# Reading the interface between a minibinder and a polyhydroxyalkanoic acid system protein

A phenylalanine projects from a helix of the target, a polyhydroxyalkanoic acid system protein from Burkholderiales, and side chains from an 84-residue minibinder gather around its ring. Nothing here rests on a binding measurement: every structure and every outcome is computed.

Target sequence: MSDIRIRREHDLGLDVARAVADDWAEQCRTQFDMQCRIVRGESSDTVEFRRSGVNGRLVVAADHFDLDAKLGFLLGAFSKTIEREIRSNLDQQLARHAGDAKKSG

Starting binder: SKNFFRVARRLARRLHREIGDPAIRRLLRKIIRVASKIIAAPGPDERLERQLHGLLKQMPGLFRNYPDAFRDFIRGLLKLGAAD

The two are predicted to dock like this:
Amino acid sequence: MSDIRIRREHDLGLDVARAVADDWAEQCRTQFDMQCRIVRGESSDTVEFRRSGVNGRLVVAADHFDLDAKLGFLLGAFSKTIEREIRSNLDQQLARHAGDAKKSG
Amino acid sequence: SKNFFRVARRLARRLHREIGDPAIRRLLRKIIRVASKIIAAPGPDERLERQLHGLLKQMPGLFRNYPDAFRDFIRGLLKLGAAD
Repeated sequence: MSDIRIRREHDLGLDVARAVADDWAEQCRTQFDMQCRIVRGESSDTVEFRRSGVNGRLVVAADHFDLDAKLGFLLGAFSKTIEREIRSNLDQQLARHAGDAKKSG
Repeated sequence: SKNFFRVARRLARRLHREIGDPAIRRLLRKIIRVASKIIAAPGPDERLERQLHGLLKQMPGLFRNYPDAFRDFIRGLLKLGAAD
């Protein structure tokens, strides 16, 4: 069962949401040493991310992100705080790409 | 690997130097002490890790007035804890 569950609404459309998710995955690889694998779908993508102490996935859709993750024992002490940090990071990425949605539109 | 505990100890020591709140300083000293015992132990020690977990769970409540400091601690753990 997941220690972290996040649903974040947006209005970017799938193309821009994919760009957000690609940047998010690259940040995870470089800043948090995560292995990330992206599974492309017709109407959504799934970013699978894992490292020691963290396993999870991010579903990338035209109007929302869904994230769930399991934390190892010690990081589990901070599950609510880590959830808030992930939510804040998604908000930052969304703000960074807000102009891209207008251009796409 | 004991890298997580070394990182947690380093981050706790930094916060202890920066924050004057007596309750926070007391919690940080306990975290540093338990992390040091885990690092020095000849192998994994489940009892000490449970003690550390309990201390870490107290941080969100005590750091209510220091949200930026607590956020930086968590981000540091996430960045370096990935290796362990």

That phenylalanine is target F78. With target F32, L74, L75 and I82 it forms a hydrophobic surface, bordered by the charged R51 and E85. The binder meets F78 with helices 3 and 4, while its helix 1 rests against target L74 and L75.

Each mutant is built on the working design, meaning the best so far, and compared with it. Edits always refer to binder positions. The two chains share many numbers, so target residues are marked as such.

## Mutant 1

In R50→E/L77→Y/K79→L, the original R50 grazes target F73, L77 lies against target F78, and K79 against target F32. Introduced into the binder, these edits give a predicted affinity that is compromised.

No reliable pose emerges, so contacts cannot explain the loss. The starting binder remains the working design.

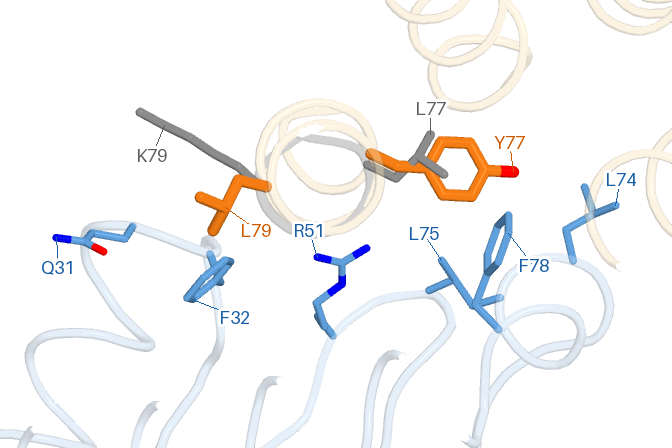
L77→Y/K79→L overlaid on the earlier pose near target F32, L75 and F78, with old side chains gray, new ones orange and target residues blue. In every panel, a dashed line is a polar contact in that particular model; the text counts only contacts that most of the models share.

## Mutant 2

L56→G/I74→W/L78→Q changes three aliphatic residues. Binder L56 touches target F78, I74 touches target F78 and T81, and L78 sits among target F32, L75 and I82, with a backbone hydrogen bond to target R51. Predicted affinity following these edits turns out far lower.

The binder cannot be placed with confidence. Glycine removes a side chain, tryptophan adds bulk and glutamine brings polarity to an oily patch; any of these could be responsible.

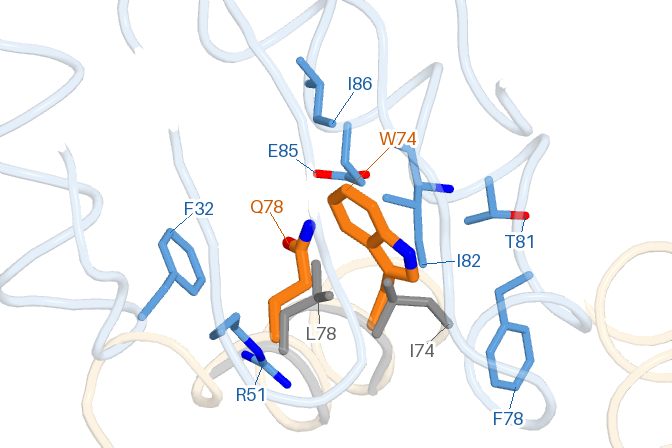
L78→Q/I74→W overlaid on the earlier pose, beside target F32, F78, T81 and I82.

## Mutant 3

F70→L/L78→I replaces a ring lying on target F78 and T81, and reshapes the leucine among target F32, L75 and I82. Here's the takeaway for this pair: predicted binding improves greatly. It becomes the working design.

Binder L70 keeps target F78, and I78 nestles against target F32, R51, V54 and L75. Contacts shift elsewhere too, with binder L56 reaching target L74 and binder I74 reaching target I82. The helices may be settling into a better fit, though neither edit can be credited alone.

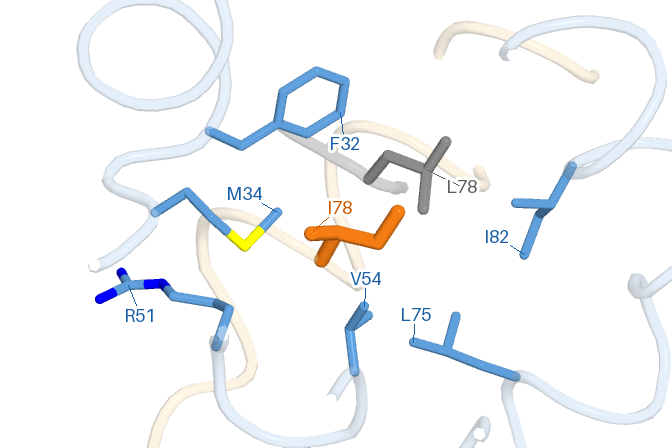
L78→I among target F32, R51, V54, L75 and I82.

## Mutant 4

Before F5→I/E49→P/M59→V, binder F5 contacts target L74, E49 skims target F73, and M59 meets target F78. If these edits are made, the binder is expected to bind the target worse.

I5 and V59 keep their partners, but binder L70 loses target F78 and R71 loses target E85. Proline and valine both suit helices poorly, so a disturbed helix 3 is a plausible cause.

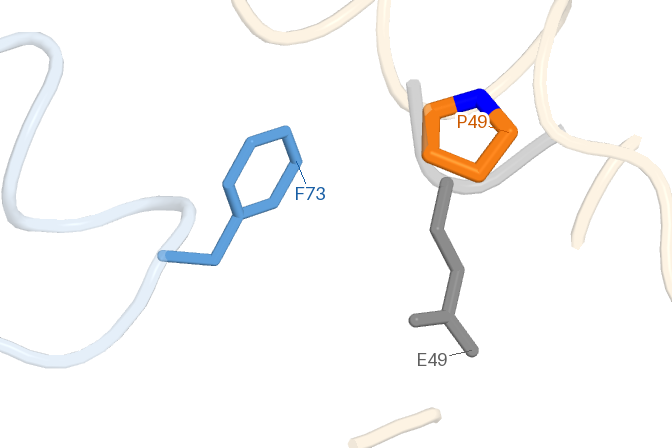
E49→P beside target F73.

## Mutant 5

R75→T/L77→Y replaces an arginine that touches target F32 and forms a salt bridge with target E85, plus a leucine now resting on target L75. Introduced together, the edits compromise predicted affinity.

T75 retains target F32 without the salt bridge, and Y77 spreads over target L74 and L75. Binder F4, L70 and I78 each lose a contact, suggesting that the pair unsettles the surrounding fit.

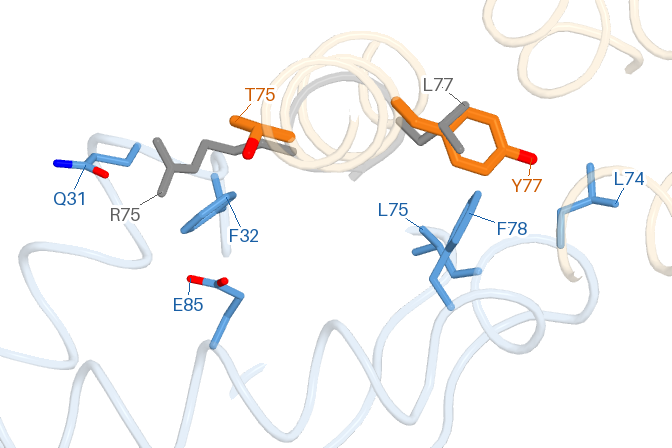
L77→Y/R75→T with target F32, L74, L75 and E85.

## Mutant 6

L56→W/L70→A alters two leucines that flank target F78, the first also touching target L74. Computed affinity following these edits turns out far lower.

There is no trustworthy pose to inspect. Crowding at position 56 and a hollow at position 70 are both reasonable guesses.

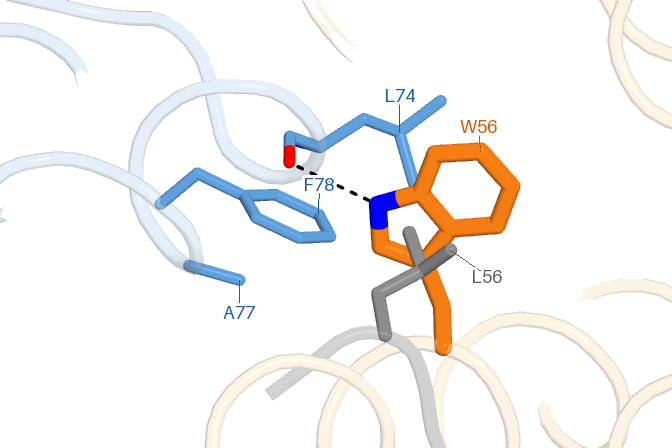
L56→W near target L74, A77 and F78.

## Mutant 7

L70→Q/F73→L acts on two helix 4 residues that both press against target F78. The takeaway for these edits: modelled binding deteriorates sharply.

Binder L73 still meets target F78, whereas Q70 only brushes target F78 and T81. A polar amide is probably poor cover for an aromatic ring, although the smaller side chain at 73 may contribute.

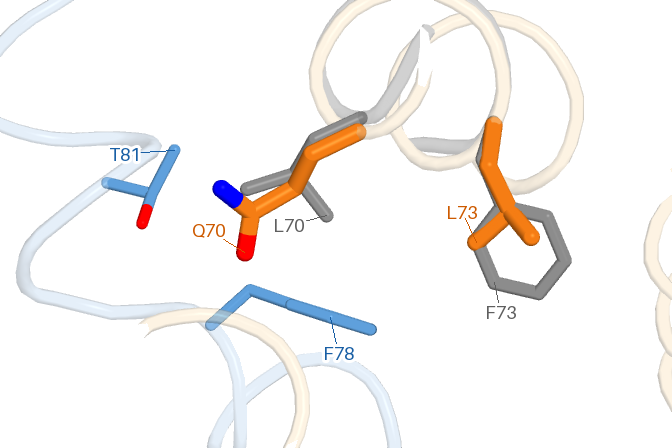
L70→Q/F73→L beside target F78 and T81.

## Mutant 8

In E49→R/I74→F/L77→M, the outgoing E49 grazes target F73, I74 contacts target F78, T81 and I82, and L77 contacts target L75. With these edits made, the binder is predicted to bind far worse.

The pose is too uncertain to reveal a cause. A rigid ring may fit badly at position 74, but the other edits remain suspects.

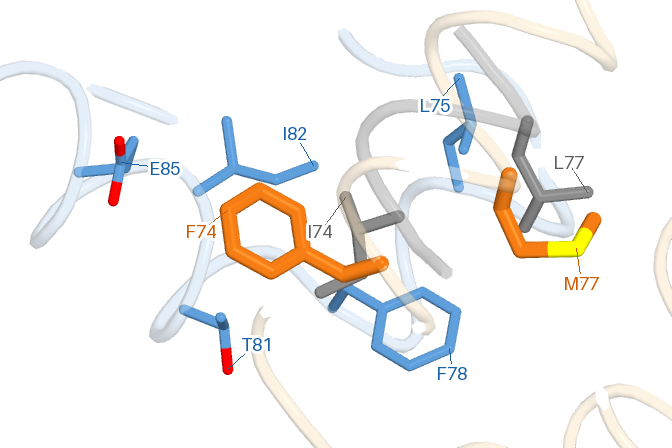
I74→F/L77→M near target L75, F78, T81 and I82.

## Mutant 9

F4→M/F5→Y/R75→M changes both helix 1 rings on target L74, of which F4 also reaches target L75, and the arginine that meets target F32 and E85. Introduced into the binder, the set gives a predicted affinity that is about conserved. It is not carried forward.

M4 and Y5 still cover target L74, and M75 keeps target F32. The salt bridge appears dispensable here, perhaps because methionine preserves a long nonpolar contact, or because the other edits compensate.

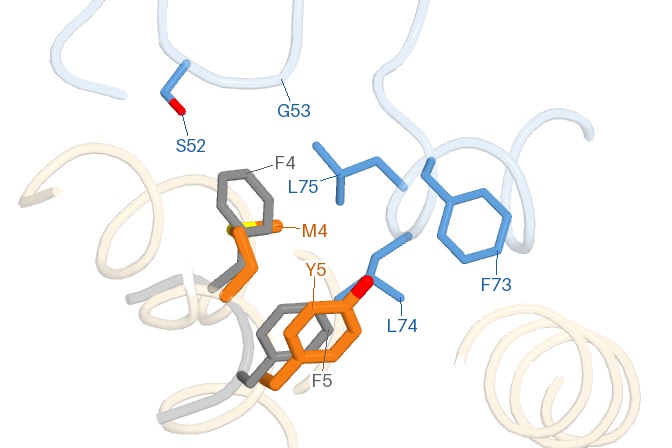
F4→M/F5→Y beside target F73, L74 and L75.

## Mutant 10

L56→M/I74→V exchanges a leucine on target L74 and F78, and shortens an isoleucine on target F78, T81 and I82. Predicted affinity following the pair turns out higher, and both edits join the working design.

M56 contacts target F78, and V74 contacts target F78 and I82. Binder L77 now reaches target F78, and binder I78 reaches target I82. A flexible methionine and a smaller valine may together let their neighbours close in.

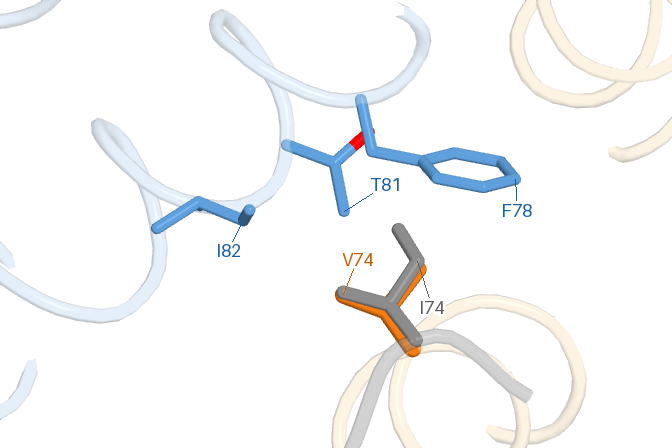
I74→V against target F78, T81 and I82.

## Mutant 11

Ahead of E49→Y/L70→Y/R71→H, binder E49 skims target F73 and L74, L70 lies on target F78 and T81, and R71 leans on target E85. Here's the takeaway: predicted binding deteriorates.

Y70 adds a hydrogen bond to target T81, but H71 scarcely reaches target E85, and binder V74, R75 and L77 each lose a contact. The new bond seemingly cannot pay for looser packing along helix 4.

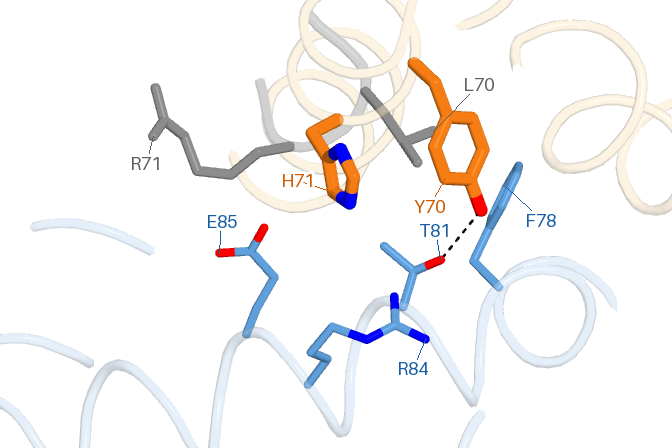
L70→Y/R71→H with target F78, T81 and E85.

## Mutant 12

R71→T/R75→W removes two arginines: R71 rests on target E85, while R75 forms the salt bridge to it and touches target Q31 and F32. If both edits are made, the binder is expected to bind worse.

T71 hydrogen-bonds to target E85 and W75 contacts target F32 and E85, yet binder K79 loses its hydrogen bonds to target T30 and R51. Those losses, or the reduced positive charge, could explain the decline.

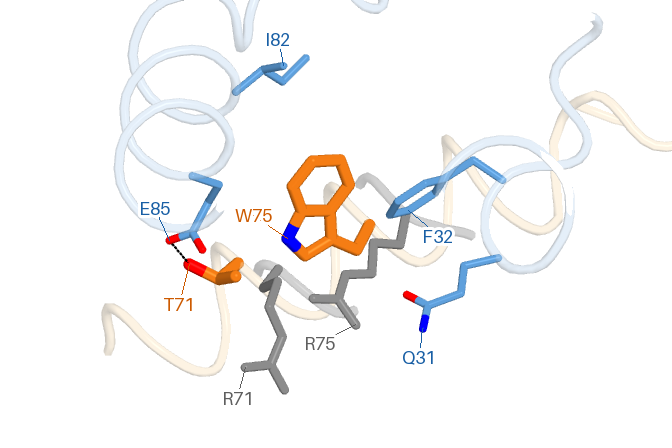
R75→W/R71→T near target Q31, F32 and E85.

## Mutant 13

L52→I/K79→E replaces a leucine on target L74 and a lysine that lies on target F32, hydrogen-bonds to the target T30 backbone and makes a backbone hydrogen bond with target R51. Introduced into the binder, the pair severely compromises predicted affinity.

Both new side chains make only glancing contact, and the hydrogen bonds disappear. Glutamate's side chain cannot donate a hydrogen bond as lysine's does, which probably matters, though poorer cover of target L74 may too.

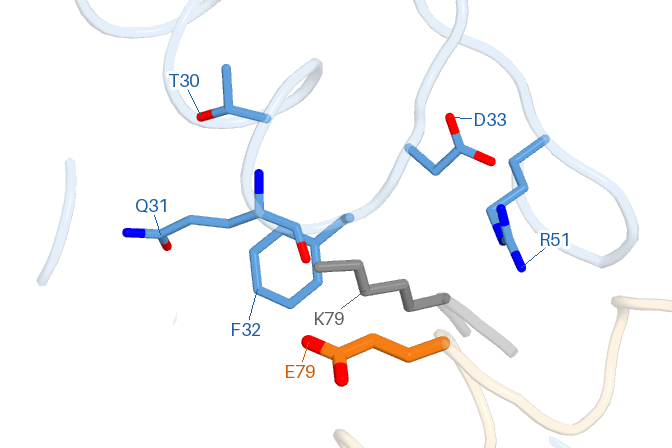
K79→E beside target T30, F32, D33 and R51.

## Mutant 14

In M56→Y/V74→Y/R75→H, the old M56 touches target F78, V74 touches target F78 and I82, and R75 engages target Q31, F32 and E85. Computed affinity afterwards turns out essentially unchanged, so the working design stands.

Y56 spans target L74, A77 and F78, while Y74 and H75 both hydrogen-bond to target E85. These gains may offset the lost salt bridge. A ring can evidently be modelled at position 74, so size alone is no rule there.

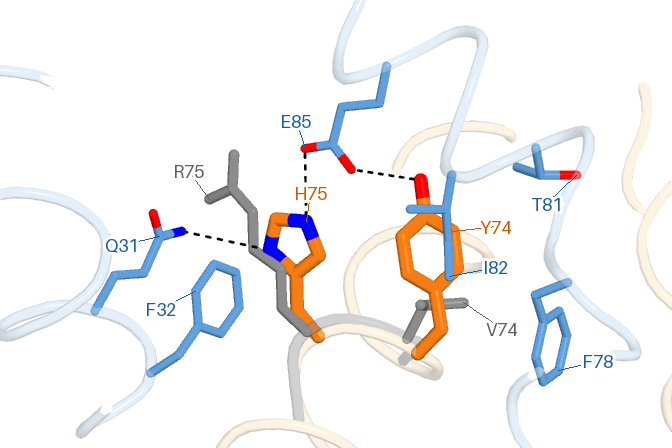
V74→Y/R75→H with target F32, F78, I82 and E85.

## Mutant 15

L70→F/R71→S changes the leucine on target F78 and T81 and the arginine on target E85. The takeaway for this pair: predicted binding deteriorates greatly.

F70 keeps the same partners and S71 hydrogen-bonds to target E85, but binder K79 lets go of target T30, F32 and R51. Changes at one end of helix 4 may shift its other end away from the target.

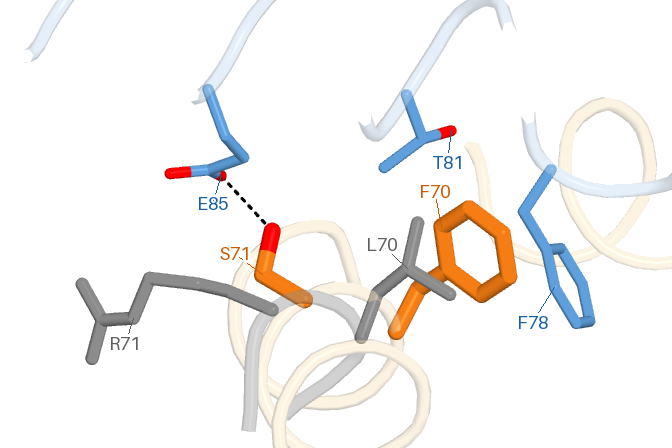
L70→F/R71→S beside target F78, T81 and E85.

## Mutant 16

P60→R/R75→E replaces a proline that grazes target F78 and T81, and the arginine that meets target Q31, F32 and E85. If these edits are made, the binder is predicted to bind far worse.

R60 lands beside target K80, and E75 beside target E85. Each pairing puts like charges together, making repulsion the likely reason.

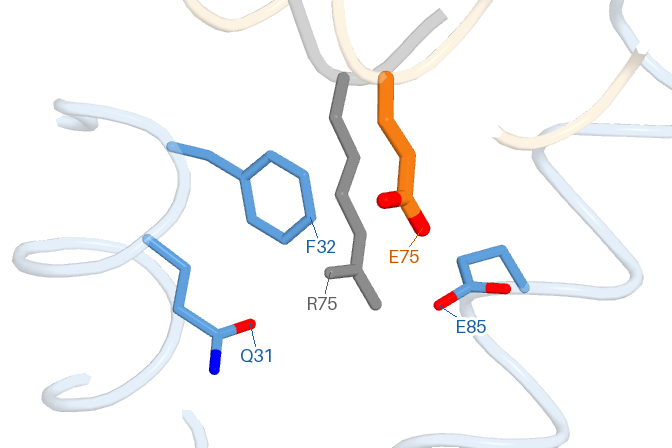
R75→E near target Q31, F32 and E85.

## Mutant 17

G54→A/M56→L alters a glycine with no consistent target contact and the methionine on target F78. Introduced together, the edits leave predicted affinity roughly conserved, and neither is kept.

A54 likewise finds no lasting partner, and L56 takes over the contact with target F78. Leucine and methionine seem to serve similarly here.

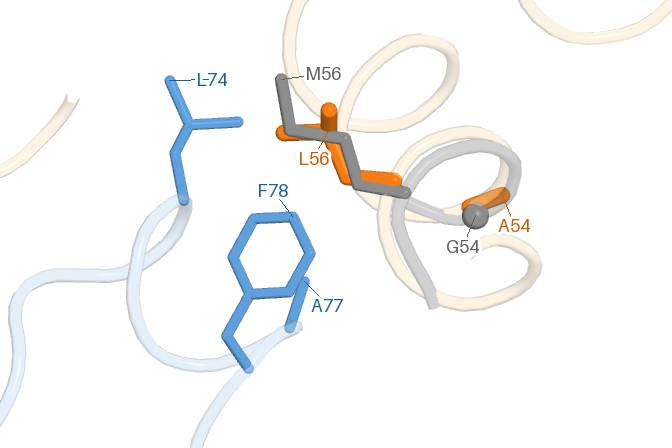
M56→L/G54→A with target L74, A77 and F78.

## Mutant 18

Before E49→L/M56→F/L80→Y, binder E49 skims target F73 and L74, M56 meets target F78, and L80 has no stable partner on the target. Predicted affinity following these edits turns out higher, and all three are kept.

F56 bridges target L74 and F78, and binder K57 regains target A77. L49 remains peripheral, and Y80 only brushes target R51. Broader hydrophobic cover at position 56 is an appealing explanation, but that edit is never tested alone.

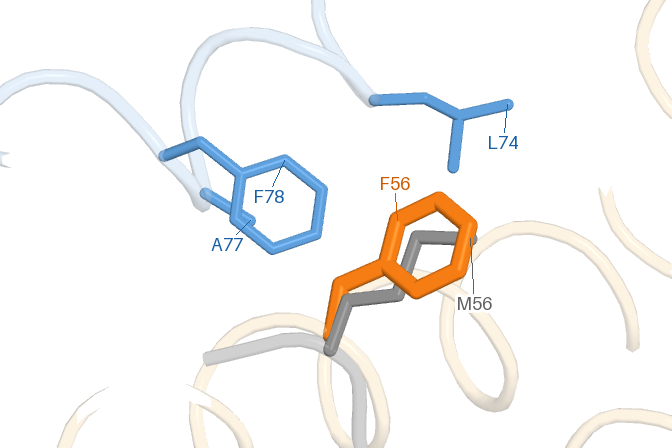
M56→F against target L74, A77 and F78.

## What this target wants

Mutant 18 is the best design overall, predicted to bind far better than the start. It carries E49→L/L56→F/F70→L/I74→V/L78→I/L80→Y.

Final binder: SKNFFRVARRLARRLHREIGDPAIRRLLRKIIRVASKIIAAPGPDERLLRQLHGLFKQMPGLFRNYPDALRDFVRGLIKYGAAD

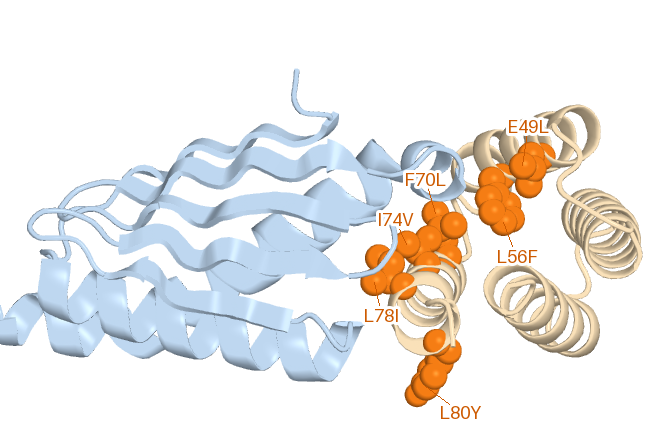
The whole final complex, with the target pale blue, the binder pale orange and side chains that differ from the start as orange spheres.

The predictions favor a hydrophobic collar around target F78, built from binder positions 56, 59, 70, 73, 74 and 77. The best combination has leucine at 70 and 77, valine at 74, methionine at 59, and phenylalanine at 73 and 56, although 56 also accommodates leucine, methionine and tyrosine. Nearby, binder F4, F5, L52 and H53 cover target L74, and binder I78 fills the patch formed by target F32, V54, L75 and I82.

At the rim, the predictions favor long, positive side chains: arginines at 71 and 75 facing target E85, and lysine at 79 reaching the target T30 backbone. Methionine or histidine can stand in at 75 alongside other edits.

The predictions disfavor like charges beside target K80 or E85, glutamate at 79, proline at 49, glycine or tryptophan at 56, and tiny, polar or aromatic residues at 70. Because every mutant combines edits, each of these preferences is an inference from the pattern across the series.